Minibinder design against a Streptomyces YciI family protein

A loop tryptophan is the most distinctive residue of this site on a YciI family protein from Streptomyces. Beside it lie a glycine- and proline-rich loop, a methionine-bearing helix and several strands. The binder is a 63-residue miniprotein with two helices. All structures and outcomes here come from a structural model and remain untested by experiment.

Target sequence, possibly one domain of the protein: MRFMMLLRTDENAMPAGGPGAELMERMGKLLDEMTAAGVLLDTAGLTSSTQGTRLRLSGGRITAAEGPFQEAGEVIGGYALIRAGSQQEAVGWAERFLGVHGDAWTLTAEVRQVDEPATVGG

Starting binder: MSKEEKKELRKEFMEAYEKIWKKYEKAKEKGGSNSKEVRDLFSELASLMFLYAAYYLLIKRRQ

Modelled complex:
């Protein structure tokens, strides 16, 4: 099964503490484990929402708004596509990813199962 | 990935993180925690962690 992890930043809860070599060391260790487990299928960071465009379709009409997007928890900073046997397992990896950041950051990770197409037998 | 490649990648990303962090700290002192510049730099810091993971995958594929 595949799961999408979306990292959302909370623009109202900016970090207070400094990063360090410890952050990169913790992330490197997590990446080693994810790679050994074959969990990480795809991932990328996204640019700031100041460079973003939001499109809305309603009533057959499309409107556009330029960033920044300032609603709490609405800014997506990055994503990861994860192979896992269950939602609980995927959430476990997301918890570890958040935990790498320590207490200096406020982040939200949303974990959604990828809706797989019906088998060809249908 | 070899231990040497992991060490080099980690060093590159730590250096990148430190550069962005210094700008973030300076912007925070200058304009406060809610300034547009601070939000942009925070977003860059957050996305860098995913870029580190993406580069990890790219190096693996080359081997």
């Amino acid at each position: 099964m595949r799961f999408m992890m979306l990292l959302r930043t909370d623009e109202n809860a900016m970090p207070a503490g400094g990063p360090g070599a410890e952050l990169m060391e913790r992330m490197g260790k997590l990446l080693d484990e994810m790679t050994a487990a074959g969990v990480l299928l795809d991932t990328a960071g996204l640019t700031s929402s100041t460079q973003g465009t939001r499109l809305r379709l309603s009533g057959g009409r499309i409107t556009a708004a330029e960033g920044p997007f300032q609603e709490a928890g609405e800014v997506i900073g990055g994503y990861a596509l994860i192979r896992a046997g269950s939602q609980q397992e995927a959430v476990g990896w997301a918890e570890r990813f958040l935990g790498v950041h320590g207490d200096a950051w406020t982040l939200t990770a949303e974990v959604r199962q990828v809706d797989e197409p019906a088998t060809v037998g249908g | 990935m070899s231990k040497e490649e992991k060490k080099e990648l980690r060093k590159e990303f730590m250096e990148a993180y430190e550069k962005i962090w210094k700008k973030y700290e300076k912007a925070k002192e200058k304009g406060g925690s809610n300034s547009k510049e601070v939000r942009d730099l925070f977003s860059e810091l957050a996305s860098l962690m995913f870029l580190y993971a993406a580069y990890y995958l790219l190096i693996k594929r080359r081997q």

Every replacement is in the binder. Each trial is built on and compared with the reference, the best design so far.

Trial 1. W21E is predicted to diminish binding. Binder Trp21, in helix 1, lies against the target loop at Gly17, Gly18 and Pro19. The variant has no reliable pose, but a charged glutamate is probably a poor cover for backbone and a proline ring. The starting design remains the reference.

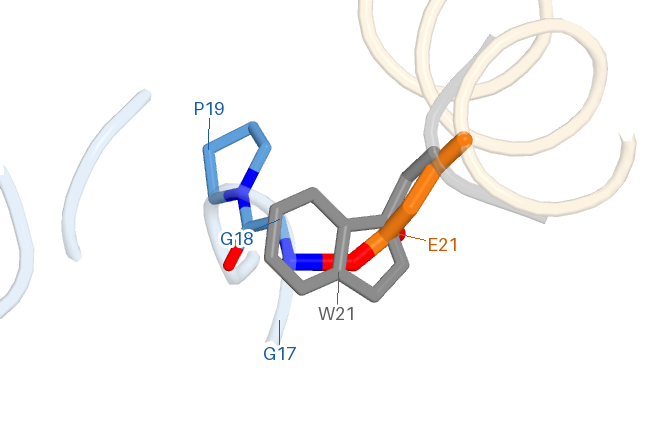
W21E near target Gly17, Gly18 and Pro19, with the old side chain gray, the new one orange and target residues blue. In every panel, a dashed line is a polar contact in that particular model; some don't hold up in repeat predictions, and the text doesn't count them.

Trial 2. S33F/S43T/A46W is expected to hurt and is dropped. Binder Ser33, in a loop, grazes target Met14, while in helix 2 Ser43 meets target Ser48 and Ala46 meets target Trp105. All three side chains grow, so crowding is plausible, but the model cannot place the variant with confidence.

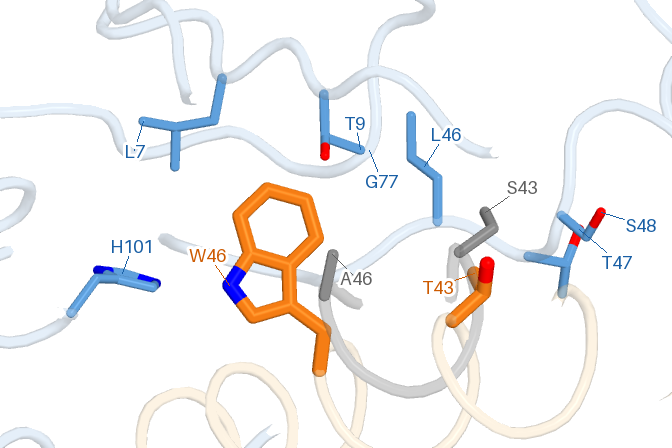
A46W and S43T near target Leu7, Thr9, Ser48 and Gly77.

Trial 3. F13L/K36R/L51N comes out far behind in the prediction and is discarded. Binder Phe13 and Leu51 only brush target Met24 and Gly45, respectively, and binder Lys36 rests on target Thr50. These modest contacts do not explain so large a loss, and the variant offers no dependable pose to inspect.

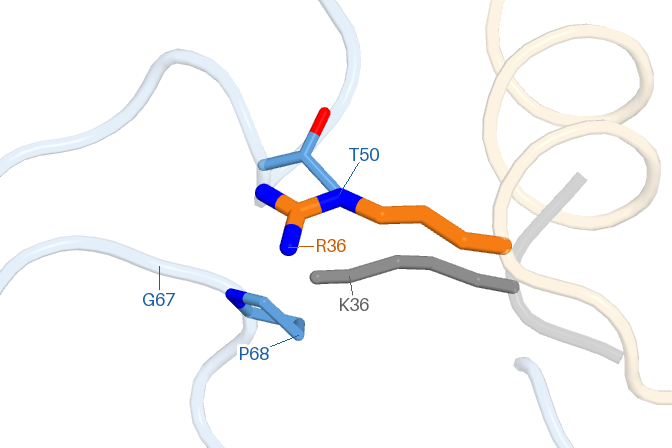
K36R near target Thr50, Gly67 and Pro68.

Trial 4. Y17T/F42Y/F50Y underperforms in silico and is not kept. Binder Tyr17 covers target Pro19, Leu23, Met24 and Trp105, and binder Phe42 sits among target Thr9, Met14, Pro15 and Trp105. Binder Phe50 fills a hollow lined by target Met5, Leu7, Tyr79 and Phe97. One ring is lost and two gain hydroxyls, but with the pose uncertain, the blame cannot be assigned.

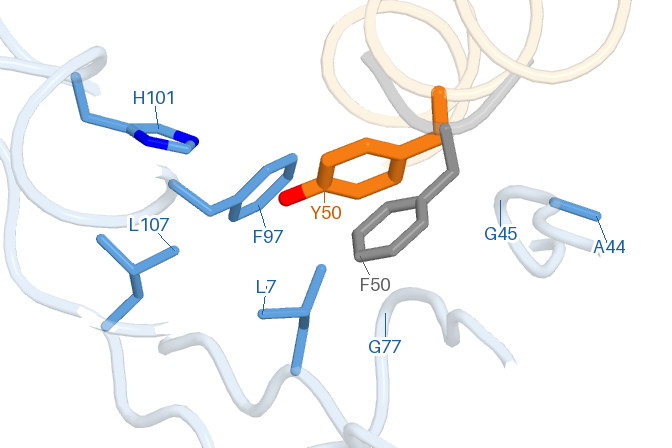
F50Y near target Leu7, Ala44, Phe97 and His101.

Trial 5. K6M/S43V/L45I is less likely to bind, by the model, so the reference stands. Methionine cannot keep binder Lys6's salt bridge to target Asp32. The other replacements put beta-branched residues, which helices tend to disfavor, where the binder meets target Ser48 and Trp105. Either effect could matter, though no trustworthy pose emerges.

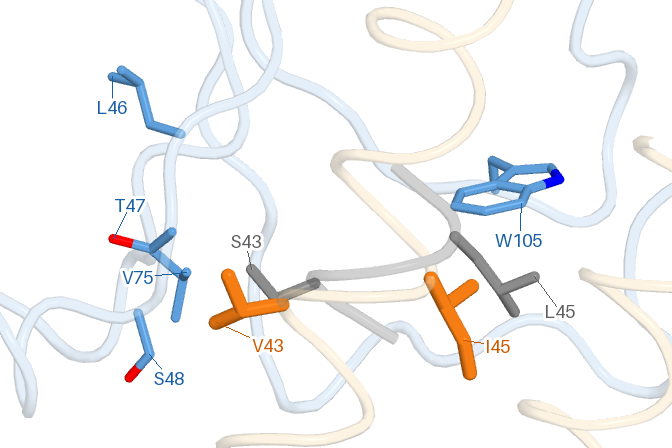
S43V and L45I near target Ser48, Val75 and Trp105.

Trial 6. L57R is predicted to diminish binding sharply and is dropped. Binder Leu57, late in helix 2, lies on target Leu40 and Asp42. Arginine might seem a good partner for that aspartate, yet the variant finds no convincing pose. The spot probably suits a compact nonpolar side chain better.

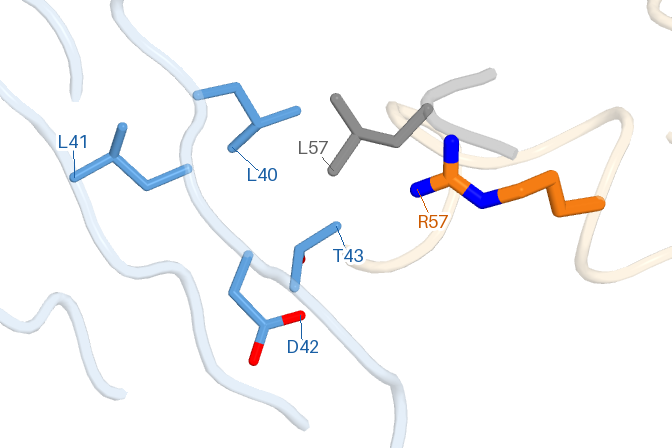
L57R, laid onto the earlier design's pose, near target Leu40, Leu41, Asp42 and Thr43.

Trial 7. Y24F/L45Q/F50N falls far behind in the prediction and is rejected. Binder Tyr24, on target Pro15, loses only its hydroxyl. Polar amides replace binder Leu45, on target Trp105, and binder Phe50, in the hollow. Lost hydrophobic packing is the likeliest cause, although the variant's placement is unresolved.

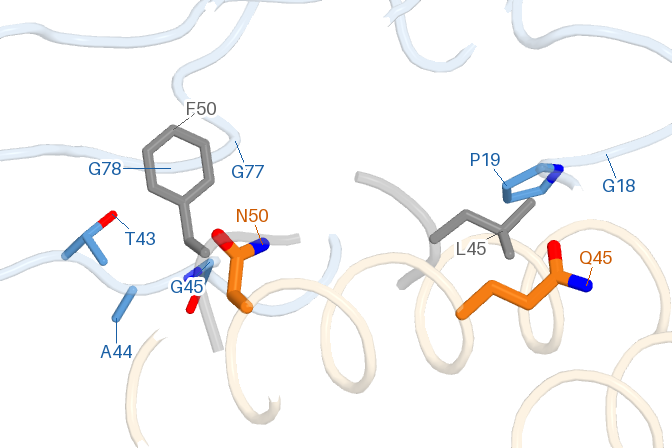
F50N and L45Q near target Pro19, Ala44, Gly45 and Gly77.

Trial 8. A46L/S47A/L51V is predicted to boost binding and becomes the reference. Where alanine reached only target Trp105, binder Leu46 also reaches target Leu7, Thr9 and Gly77. Binder Ala47 stays against target Gly45, Val51 still just skims it, and Phe50 adds target Gly77. Leucine filling spare room over the strands is a plausible explanation, though it is not tested alone.

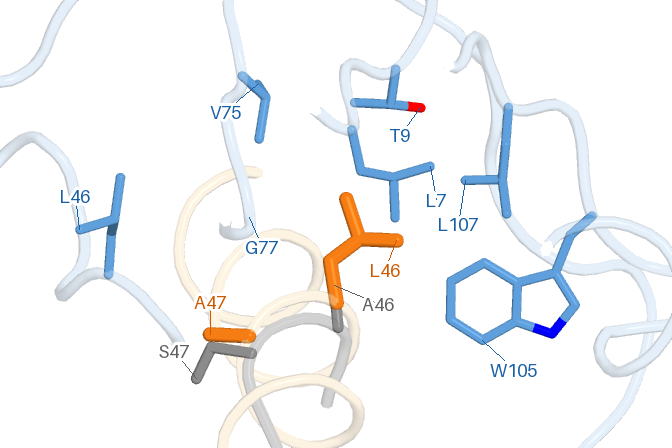
A46L and S47A near target Leu7, Thr9, Gly77 and Trp105.

Trial 9. M49P outperforms the reference by a wide margin in silico and is carried forward. Binder Met49 spans target Leu23, Met24 and Met27, whereas proline keeps only Met27. Elsewhere, binder Leu45 gains target Trp105, binder Leu48 gains target Met24, and binder Tyr56 trades packing on target Asp32 for Thr35. Proline usually disrupts a helix, and its own contacts do not explain the gain. A smaller side chain or a slight bend may let helix 2 seat better.

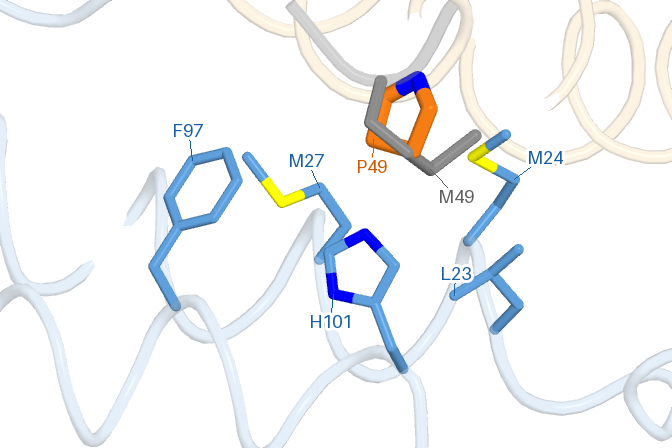
M49P near target Leu23, Met24, Met27 and His101.

Trial 10. Y52V is expected to hurt badly and is not kept. Binder Tyr52 lies along the target helix across Met24, Met27, Gly28 and Leu31, while valine reaches only Met24. Binder Tyr56 also loses its hydrogen bond to target Asp32 and its contact with Thr35. A broad ring seems necessary to cover the flat patch at the glycine and steady the next helical turn.

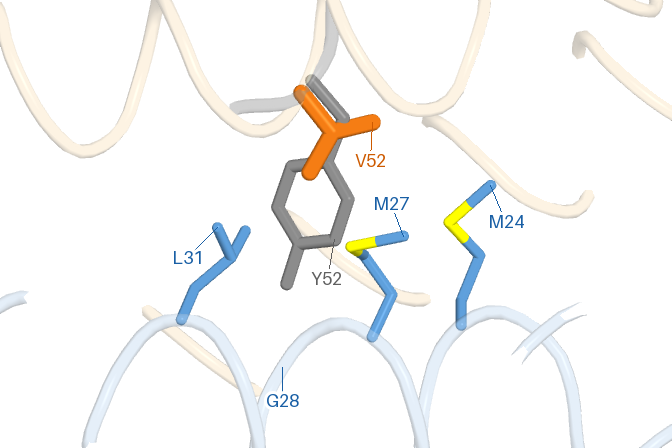
Y52V near target Met24, Met27, Gly28 and Leu31.

Trial 11. R39H/F50I/A53K is much less likely to bind, by the model, and is discarded. Binder Arg39 only grazes target Pro68 and Gln70 in the reference. Isoleucine removes the binder's ring from the hollow, and lysine puts a long, charged chain where binder Ala53 fits against target Leu31 and Thr43. These two look the likelier causes, but there is no credible pose to check.

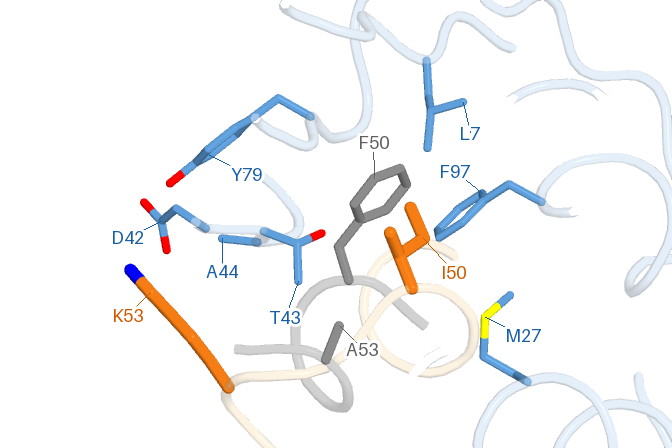
F50I and A53K near target Leu7, Met27, Thr43 and Phe97.

Trial 12. R10N/D40S/L57Y underperforms heavily in silico, leaving the reference unchanged. Binder Asn10 keeps target Met24 but loses the arginine's contact with Glu25. Binder Ser40 gives up the aspartate's hydrogen bonds to target Ser48 and Thr50. Binder Tyr57 merely brushes target Thr35, Leu40 and Leu41, where leucine sat on Leu40 and Asp42. The interface loosens in several places, so the cost may be shared.

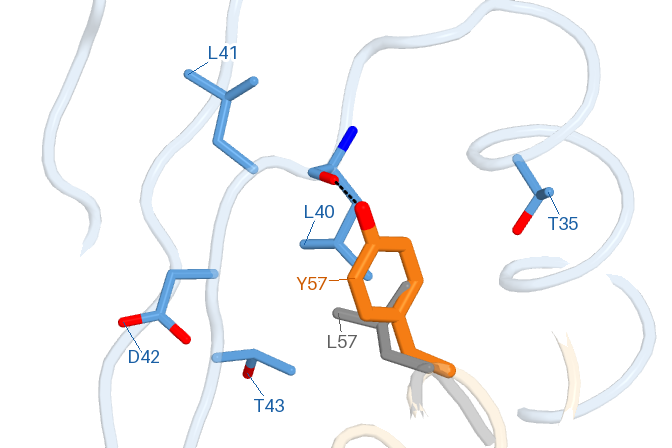
L57Y near target Thr35, Leu40, Leu41 and Asp42.

Trial 13. E18D/S43A/K60E comes out ahead in the prediction and becomes the reference. Binder Asp18, in helix 1, forms a hydrogen bond to the backbone of target Gly20, where glutamate had no lasting contact. Binder Ala43 stays on target Ser48, and Glu60 loses the lysine's contact with target Thr35. The new bond and alanine's preference for helices may both contribute.

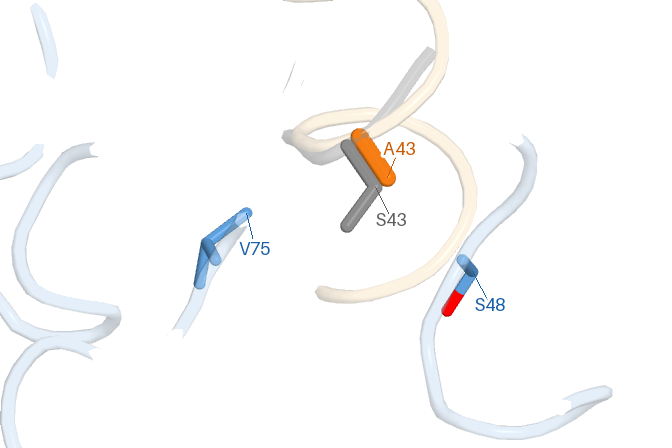
S43A near target Ser48 and Val75.

Trial 14. Y17L/F42Y/Y52H is predicted to diminish binding greatly and is dropped. Binder Leu17 keeps target Pro19 and Leu23 but loses Gly20 and Met24. Binder Tyr42 gains hydrogen bonds to target Thr9 and the Ala13 backbone but leaves Val75 and Trp105. Binder His52, like valine before it, holds only target Met24. The new bonds apparently cannot repay the lost aromatic packing.

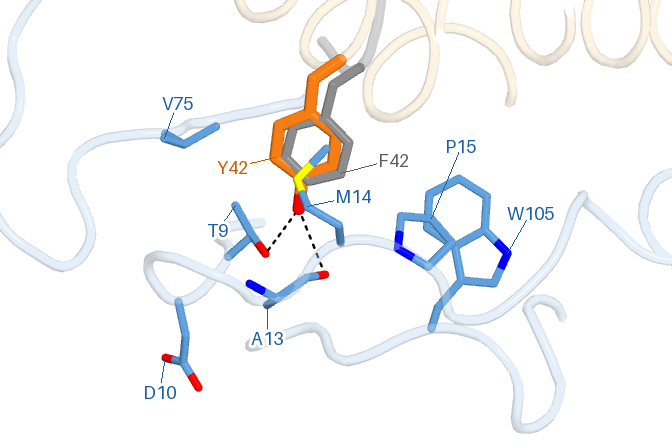
F42Y near target Thr9, Ala13, Val75 and Trp105.

Trial 15. F50G is expected to hurt, and the reference stays. Binder Phe50 fills the hollow, from target Met5 and Leu7 to Tyr79 and Phe97, while glycine scarcely reaches target Ala44 and Gly45. Binder Asp40 also loses its hydrogen bond to target Ser48, and binder Pro49 and Ala54 lose target Met27 and Thr43, respectively. An empty hollow and a more flexible helix probably explain the result.

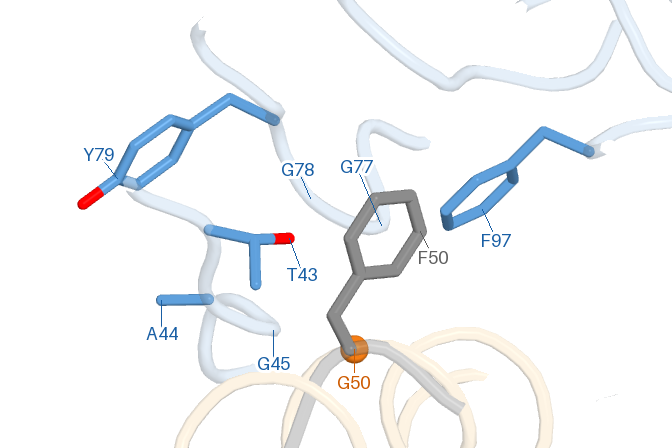
F50G near target Ala44, Gly45, Tyr79 and Phe97.

Trial 16. M14I/W21M/F50Y is more likely to bind, by the model, and is adopted. Binder Ile14 adds target Gly20 to its contacts with Ala21 and Met24, while binder Met21 keeps target Gly17 but loses Pro15. Binder Tyr50 retains target Leu7 and Phe97, gives up its other strand contacts, reaches Met27 and forms a hydrogen bond to His101. That polar partner may make the hydroxyl worth burying. F50Y also appears in trial 4, with different companions and an earlier reference, so its own contribution remains uncertain.

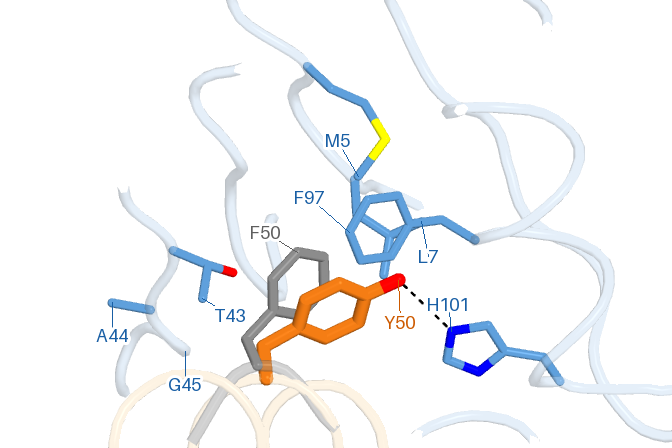
F50Y near target Met5, Leu7, Phe97 and His101.

Trial 17. A43G/L46I/Y56L comes out far behind in the prediction and is discarded. Binder Gly43 nearly loses touch with target Ser48. Binder Ile46 trades target Leu7 for Thr9 and Val75, keeping Gly77 and Trp105. Binder Leu56 retains target Leu31 but loses Thr35 and the tyrosine's hydrogen bond to Asp32. Binder Pro49 and Tyr52 also shed contacts, suggesting that helix 2 sits less well.

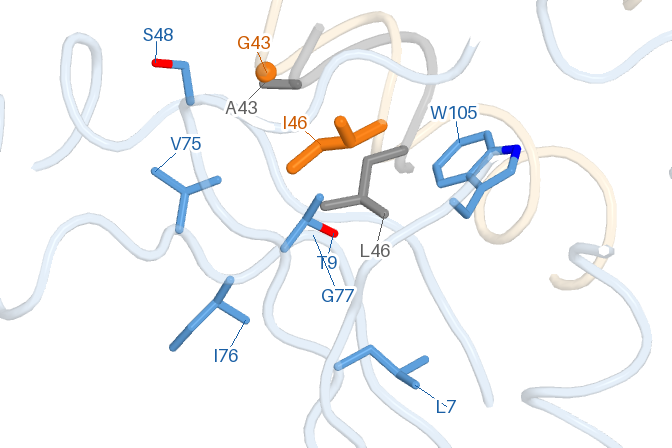
L46I and A43G near target Leu7, Thr9, Ser48 and Trp105.

The best design overall comes from trial 16 and carries M14I/E18D/W21M/S43A/A46L/S47A/M49P/F50Y/L51V/K60E. It is predicted to bind far better than the start, with a confidently modelled interface.

Final binder: MSKEEKKELRKEFIEAYDKIMKKYEKAKEKGGSNSKEVRDLFAELLALPYVYAAYYLLIERRQ

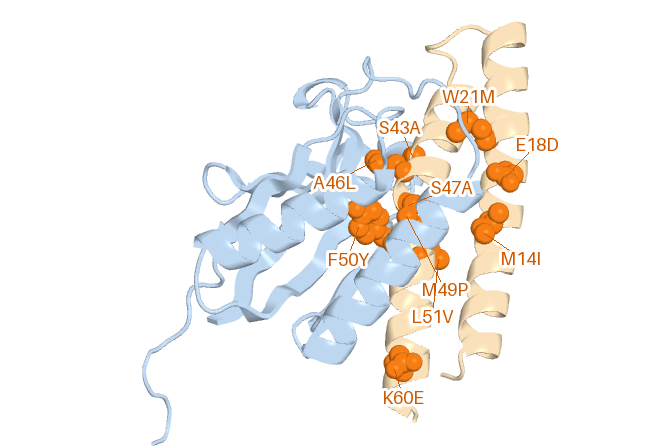
The final complex, with the target pale blue, the binder pale orange and side chains that differ from the start as orange spheres.

The predictions favor a largely hydrophobic binder face, with an aromatic ring at position 50 in the hollow by target Leu7 and Phe97, and a tyrosine at 52 along target Met24 to Leu31. Proline at binder position 49 gives the clearest single gain, and leucine suits 57. Evidence from combined replacements also favors binder Tyr17, Phe42, Leu45 and Leu46 around target Trp105, and alanines at the close-fitting positions 43, 47 and 53.

The favored polar contacts join binder Lys6 and Tyr56 to target Asp32, binder Asp40 to target Ser48 and Thr50, binder Asp18 to the target Gly20 backbone, and binder Tyr50 to target His101. The model argues against charged replacements at binder positions 21 and 57, against shrinking the rings at 50 and 52, and, more tentatively, against buying hydrogen bonds at the cost of hydrophobic packing.